Client: The target is a RICIN domain-containing protein from Streptomyces.

Target sequence: MRVLSRVLIVVAGVALSSGHACPSVAVSQDASVLVTRTLKNLGTQGCLSDEGQDIAAVDECAAGSTRQQWDVSGPAIAQRLRNVATGQCLSDGGEGVAVMGPCGEPPHVEPASLWVGTGPEGARQFRNLVTGQCLAAIPGITVAVIGQCSDATNQQWGTAG

Starting minibinder: SFFETLRAQLRALLDGKADTTRMLREMRRSVDRVQRENAGPPRSPAHAKLQPIARAVRYRIEKSLRALAQ

The two are predicted to dock like this:
């Protein structure tokens, strides 16, 4: 008898909660999760860009430029960085610069286009899954560079939209 | 090779071990040499990416040099 009363209370509690959580909140959150993120380098104040020229760049930040907008997707241990304007993904094949290429379709995603994202939202580091090297910028230079990972601010990227 | 040289030059800049303007001029000379030496049709799919990447890197070097001259 006591066991049945506990089970009935749990079932009744679940049924009563269904009315508060569903429609309005989901719509609001979908609207607020529009995937437009800039990647601003904390060392140079430049923004990661794809100008359609086979490499990524770090240029002066330009509000509203889709060439400076990135979809960061996947788990933290295997993220893709897809440019909104070009549809291309950031990669490192050992060239010394960040290269833009096709993203591939799951499950056939190119491993050189996958990044381990670490650190807080305002200071993310991106380490390439294949090369183990980090996305970086150099003051006064618009090439997006691949370098040995460190705590330097030129390897830290603000991801707030 | 071109990419080995490029990585080393960029690494030196990242580490603060090179004068920026001097290194950019050296990189421009290296890119120009590679473009001249590989002007013909590409010999492989990997070789086919050399010219587009070299061209893009050269554009960024020139943009950087112009900004530094001001």
């Amino acid at each position: 008898m006591r066991v049945l009363s506990r089970v009935l209370i749990v079932v009744a509690g679940v049924a009563l909660s269904s009315g508060h959580a569903c429609p309005s909140v989901a719509v609001s959150q979908d609207a607020s999760v529009l995937v437009t993120r800039t990647l601003k380098n904390l060392g140079t104040q430049g923004c990661l860009s794809d100008e359609g020229q086979d490499i990524a760049a770090v240029d002066e930040c330009a509000a509203g430029s889709t060439r400076q907008q990135w979809d960061v997707s996947g788990p933290a241990i295997a993220q893709r960085l897809r440019n909104v304007a070009t549809g291309q993904c950031l990669s490192d094949g050992g060239e010394g610069v960040a290269v833009m290429g096709p993203c591939g379709e799951p499950p056939h995603v190119e491993p050189a286009s996958l990044w381990v994202g670490t650190g807080p939202e305002g200071a993310r580091q991106f380490r390439n899954l294949v090369t183990g090297q980090c996305l970086a910028a150099i003051p006064g230079i618009t090439v997006a560079v691949i370098g040995q990972c460190s705590d330097a601010t030129n390897q830290q990227w603000g991801t707030a939209g | 090779s071109f990419f080995e040289t490029l990585r080393a030059q960029l690494r030196a800049l990242l580490d603060g071990k090179a004068d920026t303007t001097r290194m950019l001029r050296e990189m421009r000379r290296s890119v120009d040499r590679v473009q001249r030496e590989n002007a013909g049709p590409p010999r492989s799919p990997a070789h086919a990416k050399l010219q587009p990447i070299a061209r893009a890197v050269r554009y960024r070097i020139e943009k950087s040099l112009r900004a530094l001259a001001q």

All structures and binding outcomes here are computed predictions, not measurements.

What does I53V do in the first trial?

Consultant: Predicted affinity is essentially unchanged. Ile53, on binder helix 3, rests against the target's Ile55 and Val99, while the shorter valine only grazes Ile55, apparently at little cost. The starting design remains the parent sequence.

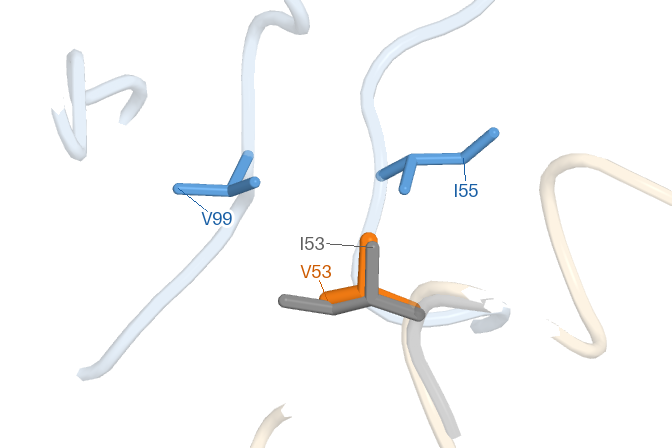
I53V beside target Ile55 and Val99, with the old side chain gray, the new one orange and target residues blue. Only one of the repeated predictions is pictured each time, with dashes for its possible hydrogen bonds; the discussion ignores those that don't recur across predictions.

Client: What about F3A/R60V?

Consultant: Predicted affinity decreases sharply, and no reliable complex emerges. In the parent sequence, Phe3 on helix 1 contacts target Glu95. Arg60 on helix 3 lies against target Ala57, Thr142 and Val143, with a salt bridge to Asp59 and a hydrogen bond to Thr142. Shortening either side chain could be responsible.

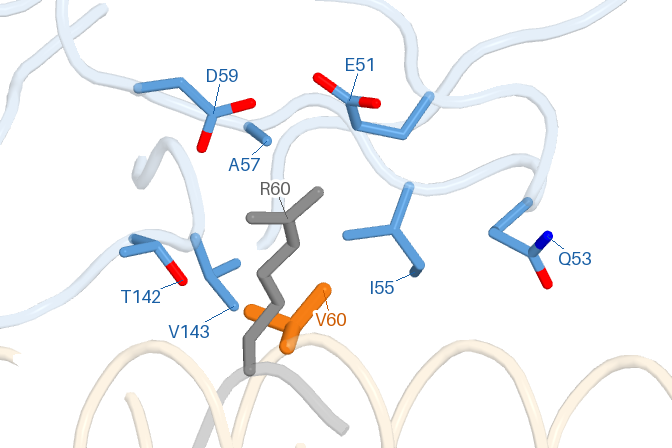
R60V near target Ala57, Asp59, Thr142 and Val143.

Client: And K49R/R60A?

Consultant: This variant is predicted to bind far worse. Binder Lys49 had no steady partner, and arginine only brushes target Glu95 and Val99. Binder Ala60 contacts target Val143 and hydrogen-bonds through its backbone to Thr142, but loses the Asp59 salt bridge and Ala57 contact. Alanine may be too small, though its effect is not isolated.

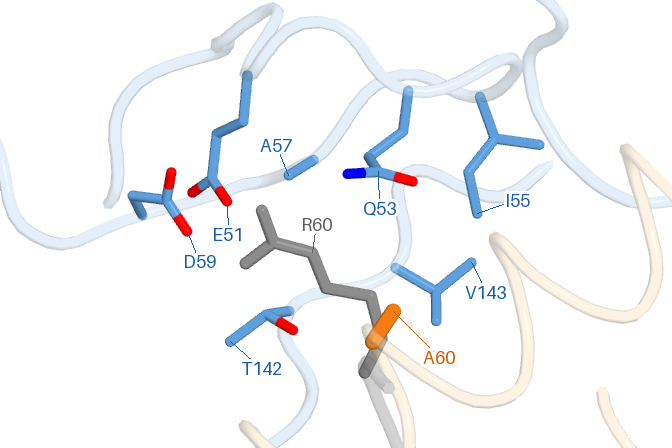
R60A near target Asp59, Thr142 and Val143.

Client: How does T20W/K63R fare?

Consultant: It is expected to reduce affinity greatly, leaving no dependable binding arrangement. Thr20 on binder helix 2 touched target Ile141, and Lys63 on helix 3 paired with target Asp59. Tryptophan may crowd the site, or arginine may fit poorly despite keeping the charge.

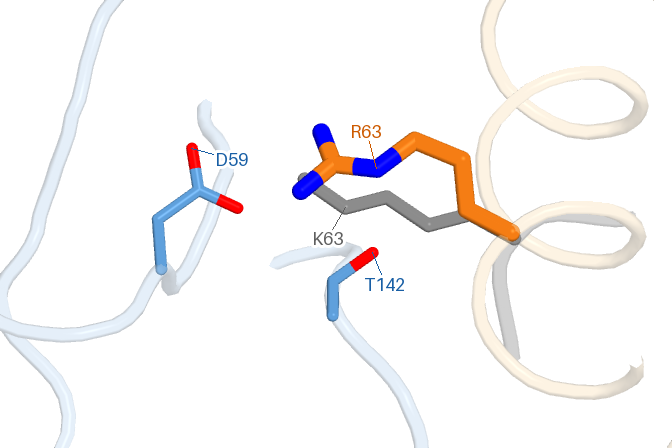
K63R beside target Asp59 and Thr142.

Client: What happens with L10V/V57T?

Consultant: Predicted affinity decreases substantially. Binder Val10 still reaches target Val145, while Thr57, like valine, only skims target Ile55 and Val97, now also Val143. Binder Leu13 loses target Ile141, although the binder's N-terminus gains hydrogen bonds to Glu95. Poorer hydrophobic coverage from either substitution is a plausible cause.

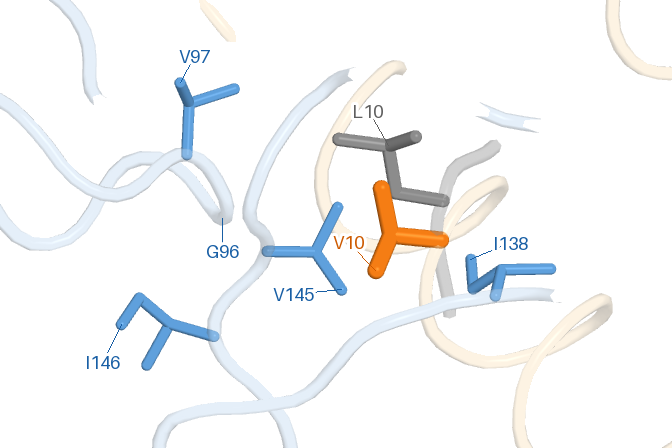
L10V near target Val97, Ile138 and Val145.

Client: And R60Q?

Consultant: It is expected to enhance affinity and enters the parent sequence. Glutamine gives up the salt bridge to target Asp59 but hydrogen-bonds to Glu51 and Thr142 and nestles against Ile55 and Val143. Binder Lys63 adds a salt bridge to target Glu51. A neutral amide may suit this partly polar, partly hydrophobic patch better than the longer arginine.

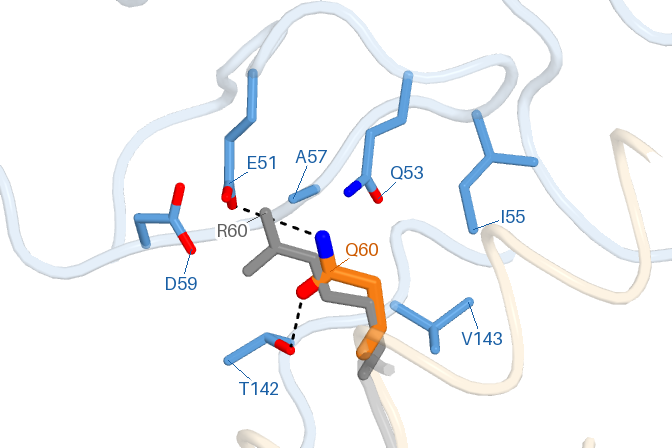
R60Q among target Glu51, Ile55, Thr142 and Val143.

Client: What does I53L/Q60L do?

Consultant: The pair is predicted to bind much worse. Binder residue 53 shifts from target Val99 to Glu95. Binder Leu60 meets target Ile55, Ala57 and Val143 and keeps its backbone bond to Thr142, but cannot make glutamine's side-chain hydrogen bonds. Either change could account for the loss.

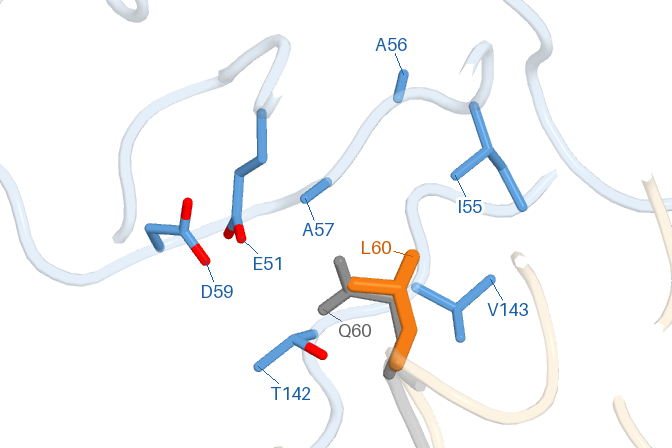
Q60L among target Ile55, Ala57, Thr142 and Val143.

Client: How about A56Y?

Consultant: Predicted affinity decreases steeply, and the binder cannot be placed with confidence. Its Ala56 on helix 3 sits against target Ile55, probably leaving too little room for an aromatic ring.

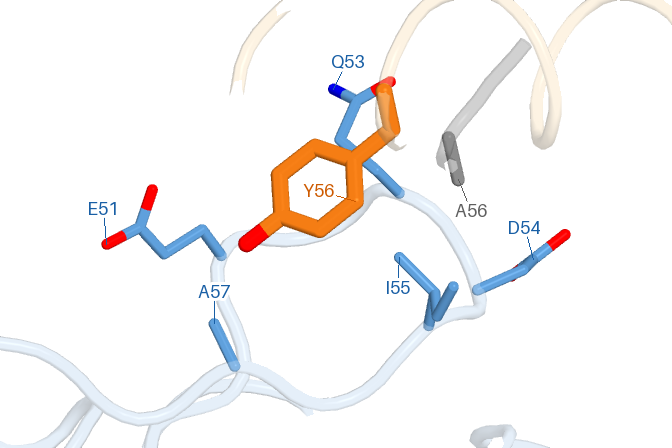
A56Y near target Gln53, Asp54 and Ile55.

Client: And I53D?

Consultant: This substitution is expected to reduce affinity severely, with no trustworthy complex. Binder Ile53 contacted target Val99. Burying a carboxylate there is probably costly, whereas the valine tolerated earlier kept the position hydrophobic.

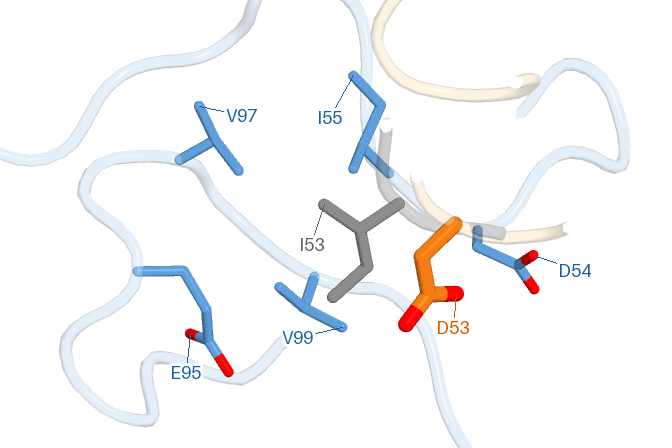
I53D overlaid on the parent sequence's pose, near target Ile55, Glu95 and Val99.

Client: What comes of K49Y/Y59R?

Consultant: It is predicted to bind far worse. Binder Tyr49 gains a hydrogen bond to target Glu95, and Arg59 keeps tyrosine's contact with target Gln53 while adding a hydrogen bond. Binder Val57 loses target Ile55, but the contacts do not readily explain so large a decline.

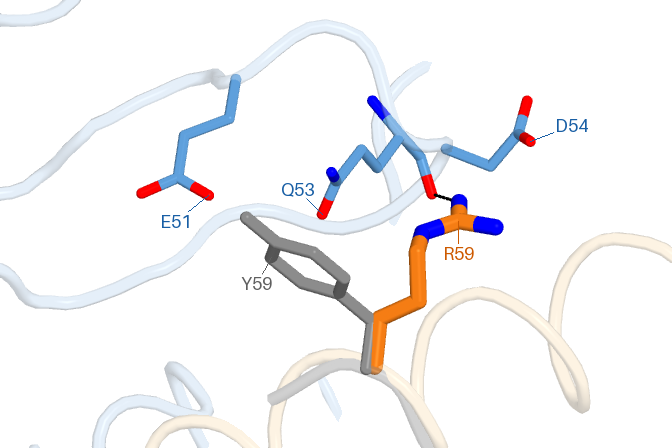
Y59R near target Glu51, Gln53 and Asp54.

Client: And L14A/S64Q?

Consultant: Predicted affinity decreases greatly, and the binding arrangement becomes uncertain. Leu14 on binder helix 1 covered target Ile138 and Val145, while Ser64 on helix 3 hydrogen-bonded to target Thr142, including its backbone. Alanine may leave a gap and glutamine may be too long; this trial cannot separate the two.

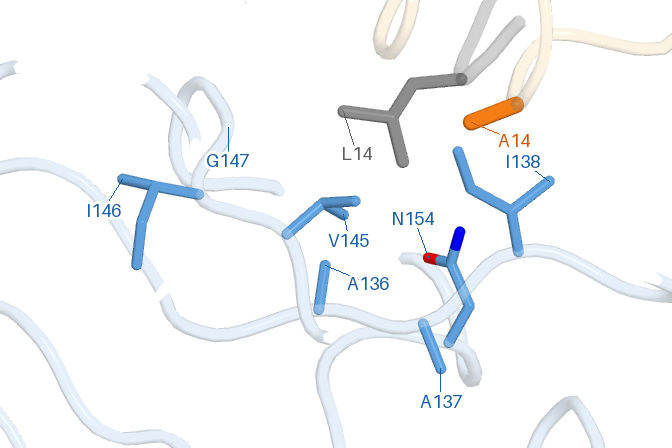
L14A overlaid on the parent sequence's pose, near target Ile138 and Val145.

Client: What about F3D?

Consultant: It is expected to reduce affinity. Aspartate loses the ring's contact with target Glu95, perhaps through charge repulsion. Binder Phe2 takes up that contact, but Arg7 and Leu10 lose their packing against target Gly96 and Val145, respectively, suggesting that helix 1 sits less snugly.

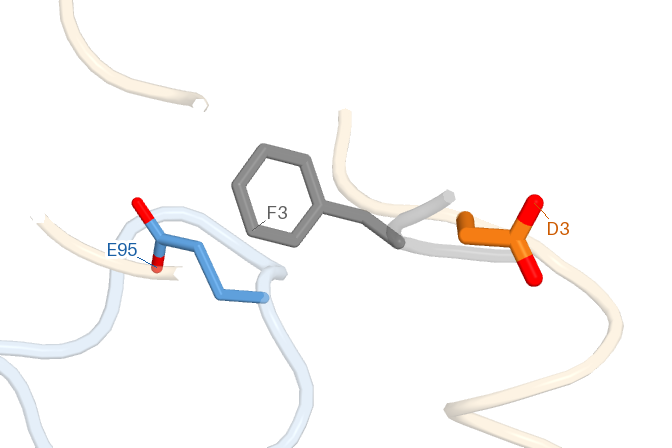
F3D beside target Glu95.

Client: And F3K/L6S?

Consultant: This variant is predicted to bind much worse, without a credible complex. Binder Phe3 lay against target Glu95, while Leu6 lightly touched target Glu95 and Val97. Lysine could in principle pair with glutamate, but losing two hydrophobic side chains may outweigh any attraction.

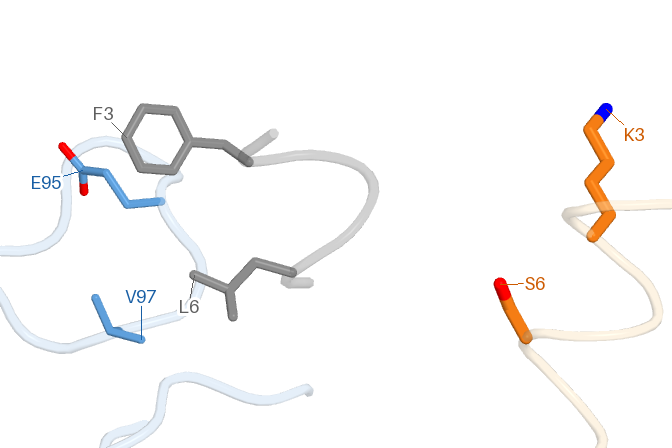
F3K/L6S overlaid on the parent sequence's pose, near target Glu95 and Val97.

Client: How does K49H/P52R fare?

Consultant: Predicted affinity increases, so both substitutions join the parent sequence. Unlike lysine, binder His49 hydrogen-bonds to target Glu95. Binder Arg52 keeps proline's contact with target Asp54, and may offer better charge complementarity or a steadier helix. Binder Ile53 regains target Ile55 as Val57 loses it, and Gln60 loses its bond to target Glu51. Neither substitution can be credited alone.

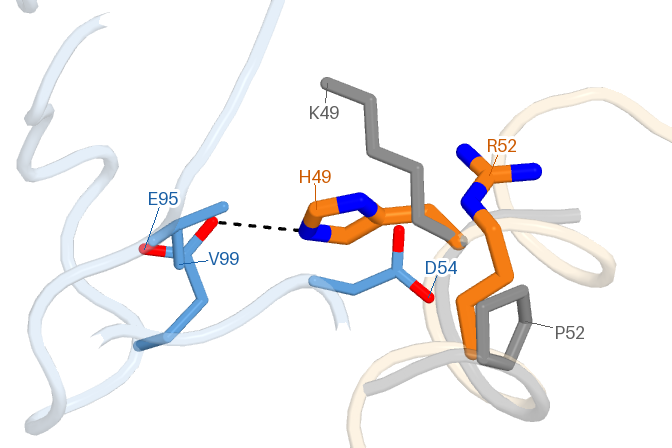
K49H/P52R near target Asp54, Glu95 and Val99.

Client: What does T20N do?

Consultant: Predicted affinity stays about level, and the parent sequence keeps Thr20. Asparagine retains the contact with target Ile141 and adds a hydrogen bond to the backbone of Pro139, which may merely replace a bond to water.

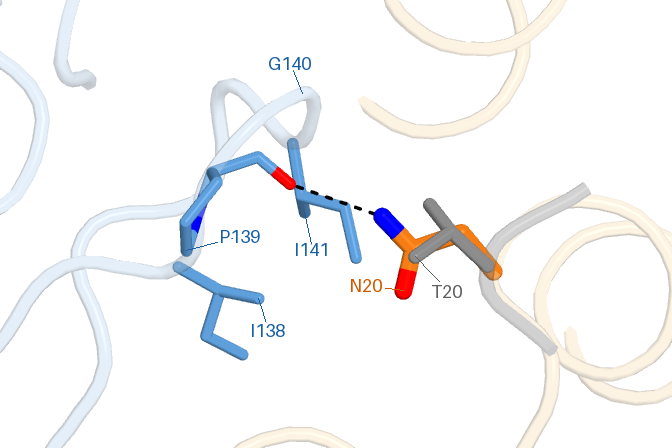
T20N beside target Pro139 and Ile141.

Client: And L6F?

Consultant: It is predicted to bind worse and is not kept. Binder Phe6 presses against target Val97, which leucine only grazed, and Gln60 recovers its bond to target Glu51. These added contacts leave the decline unexplained.

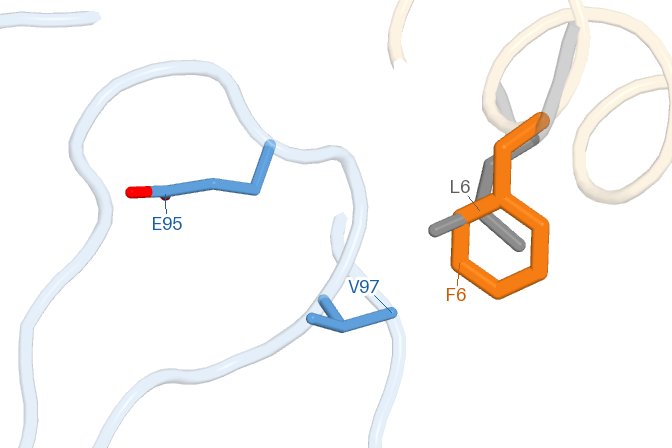
L6F beside target Glu95 and Val97.

Client: Which design is best overall?

Consultant: The one carrying K49H/P52R/R60Q, which has a confidently modelled interface and is predicted to bind far better than the start.

Final sequence: SFFETLRAQLRALLDGKADTTRMLREMRRSVDRVQRENAGPPRSPAHAHLQRIARAVRYQIEKSLRALAQ

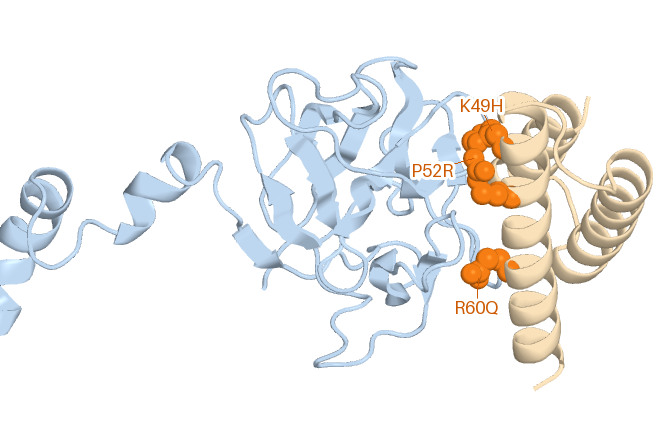
The final complex, with the target pale blue, the binder pale orange and the K49H/P52R/R60Q side chains as orange spheres.

Client: What does this target want from a binder?

Consultant: The predictions favor hydrophobic cover for target Ile138, Ile141 and Val145, supplied by binder Leu10, Leu13, Leu14 and Leu24, with Phe3 and Arg7 against the target's Glu95 loop.

On binder helix 3, they favor a hydrophobic residue at 53, a small one at 56, and glutamine at 60, the only substitution to improve predicted affinity alone. Gln60 and Ser64 hydrogen-bond to target Thr142, Lys63 pairs with target Glu51 and Asp59, and His49 and Arg52, favored together, meet target Glu95 and Asp54.

They argue against aspartate at binder positions 3 or 53, tyrosine at 56 and phenylalanine at 6. Nonpolar residues at 60 also fare poorly, though always alongside another substitution. An extra contact or hydrogen bond does not by itself ensure better predicted binding.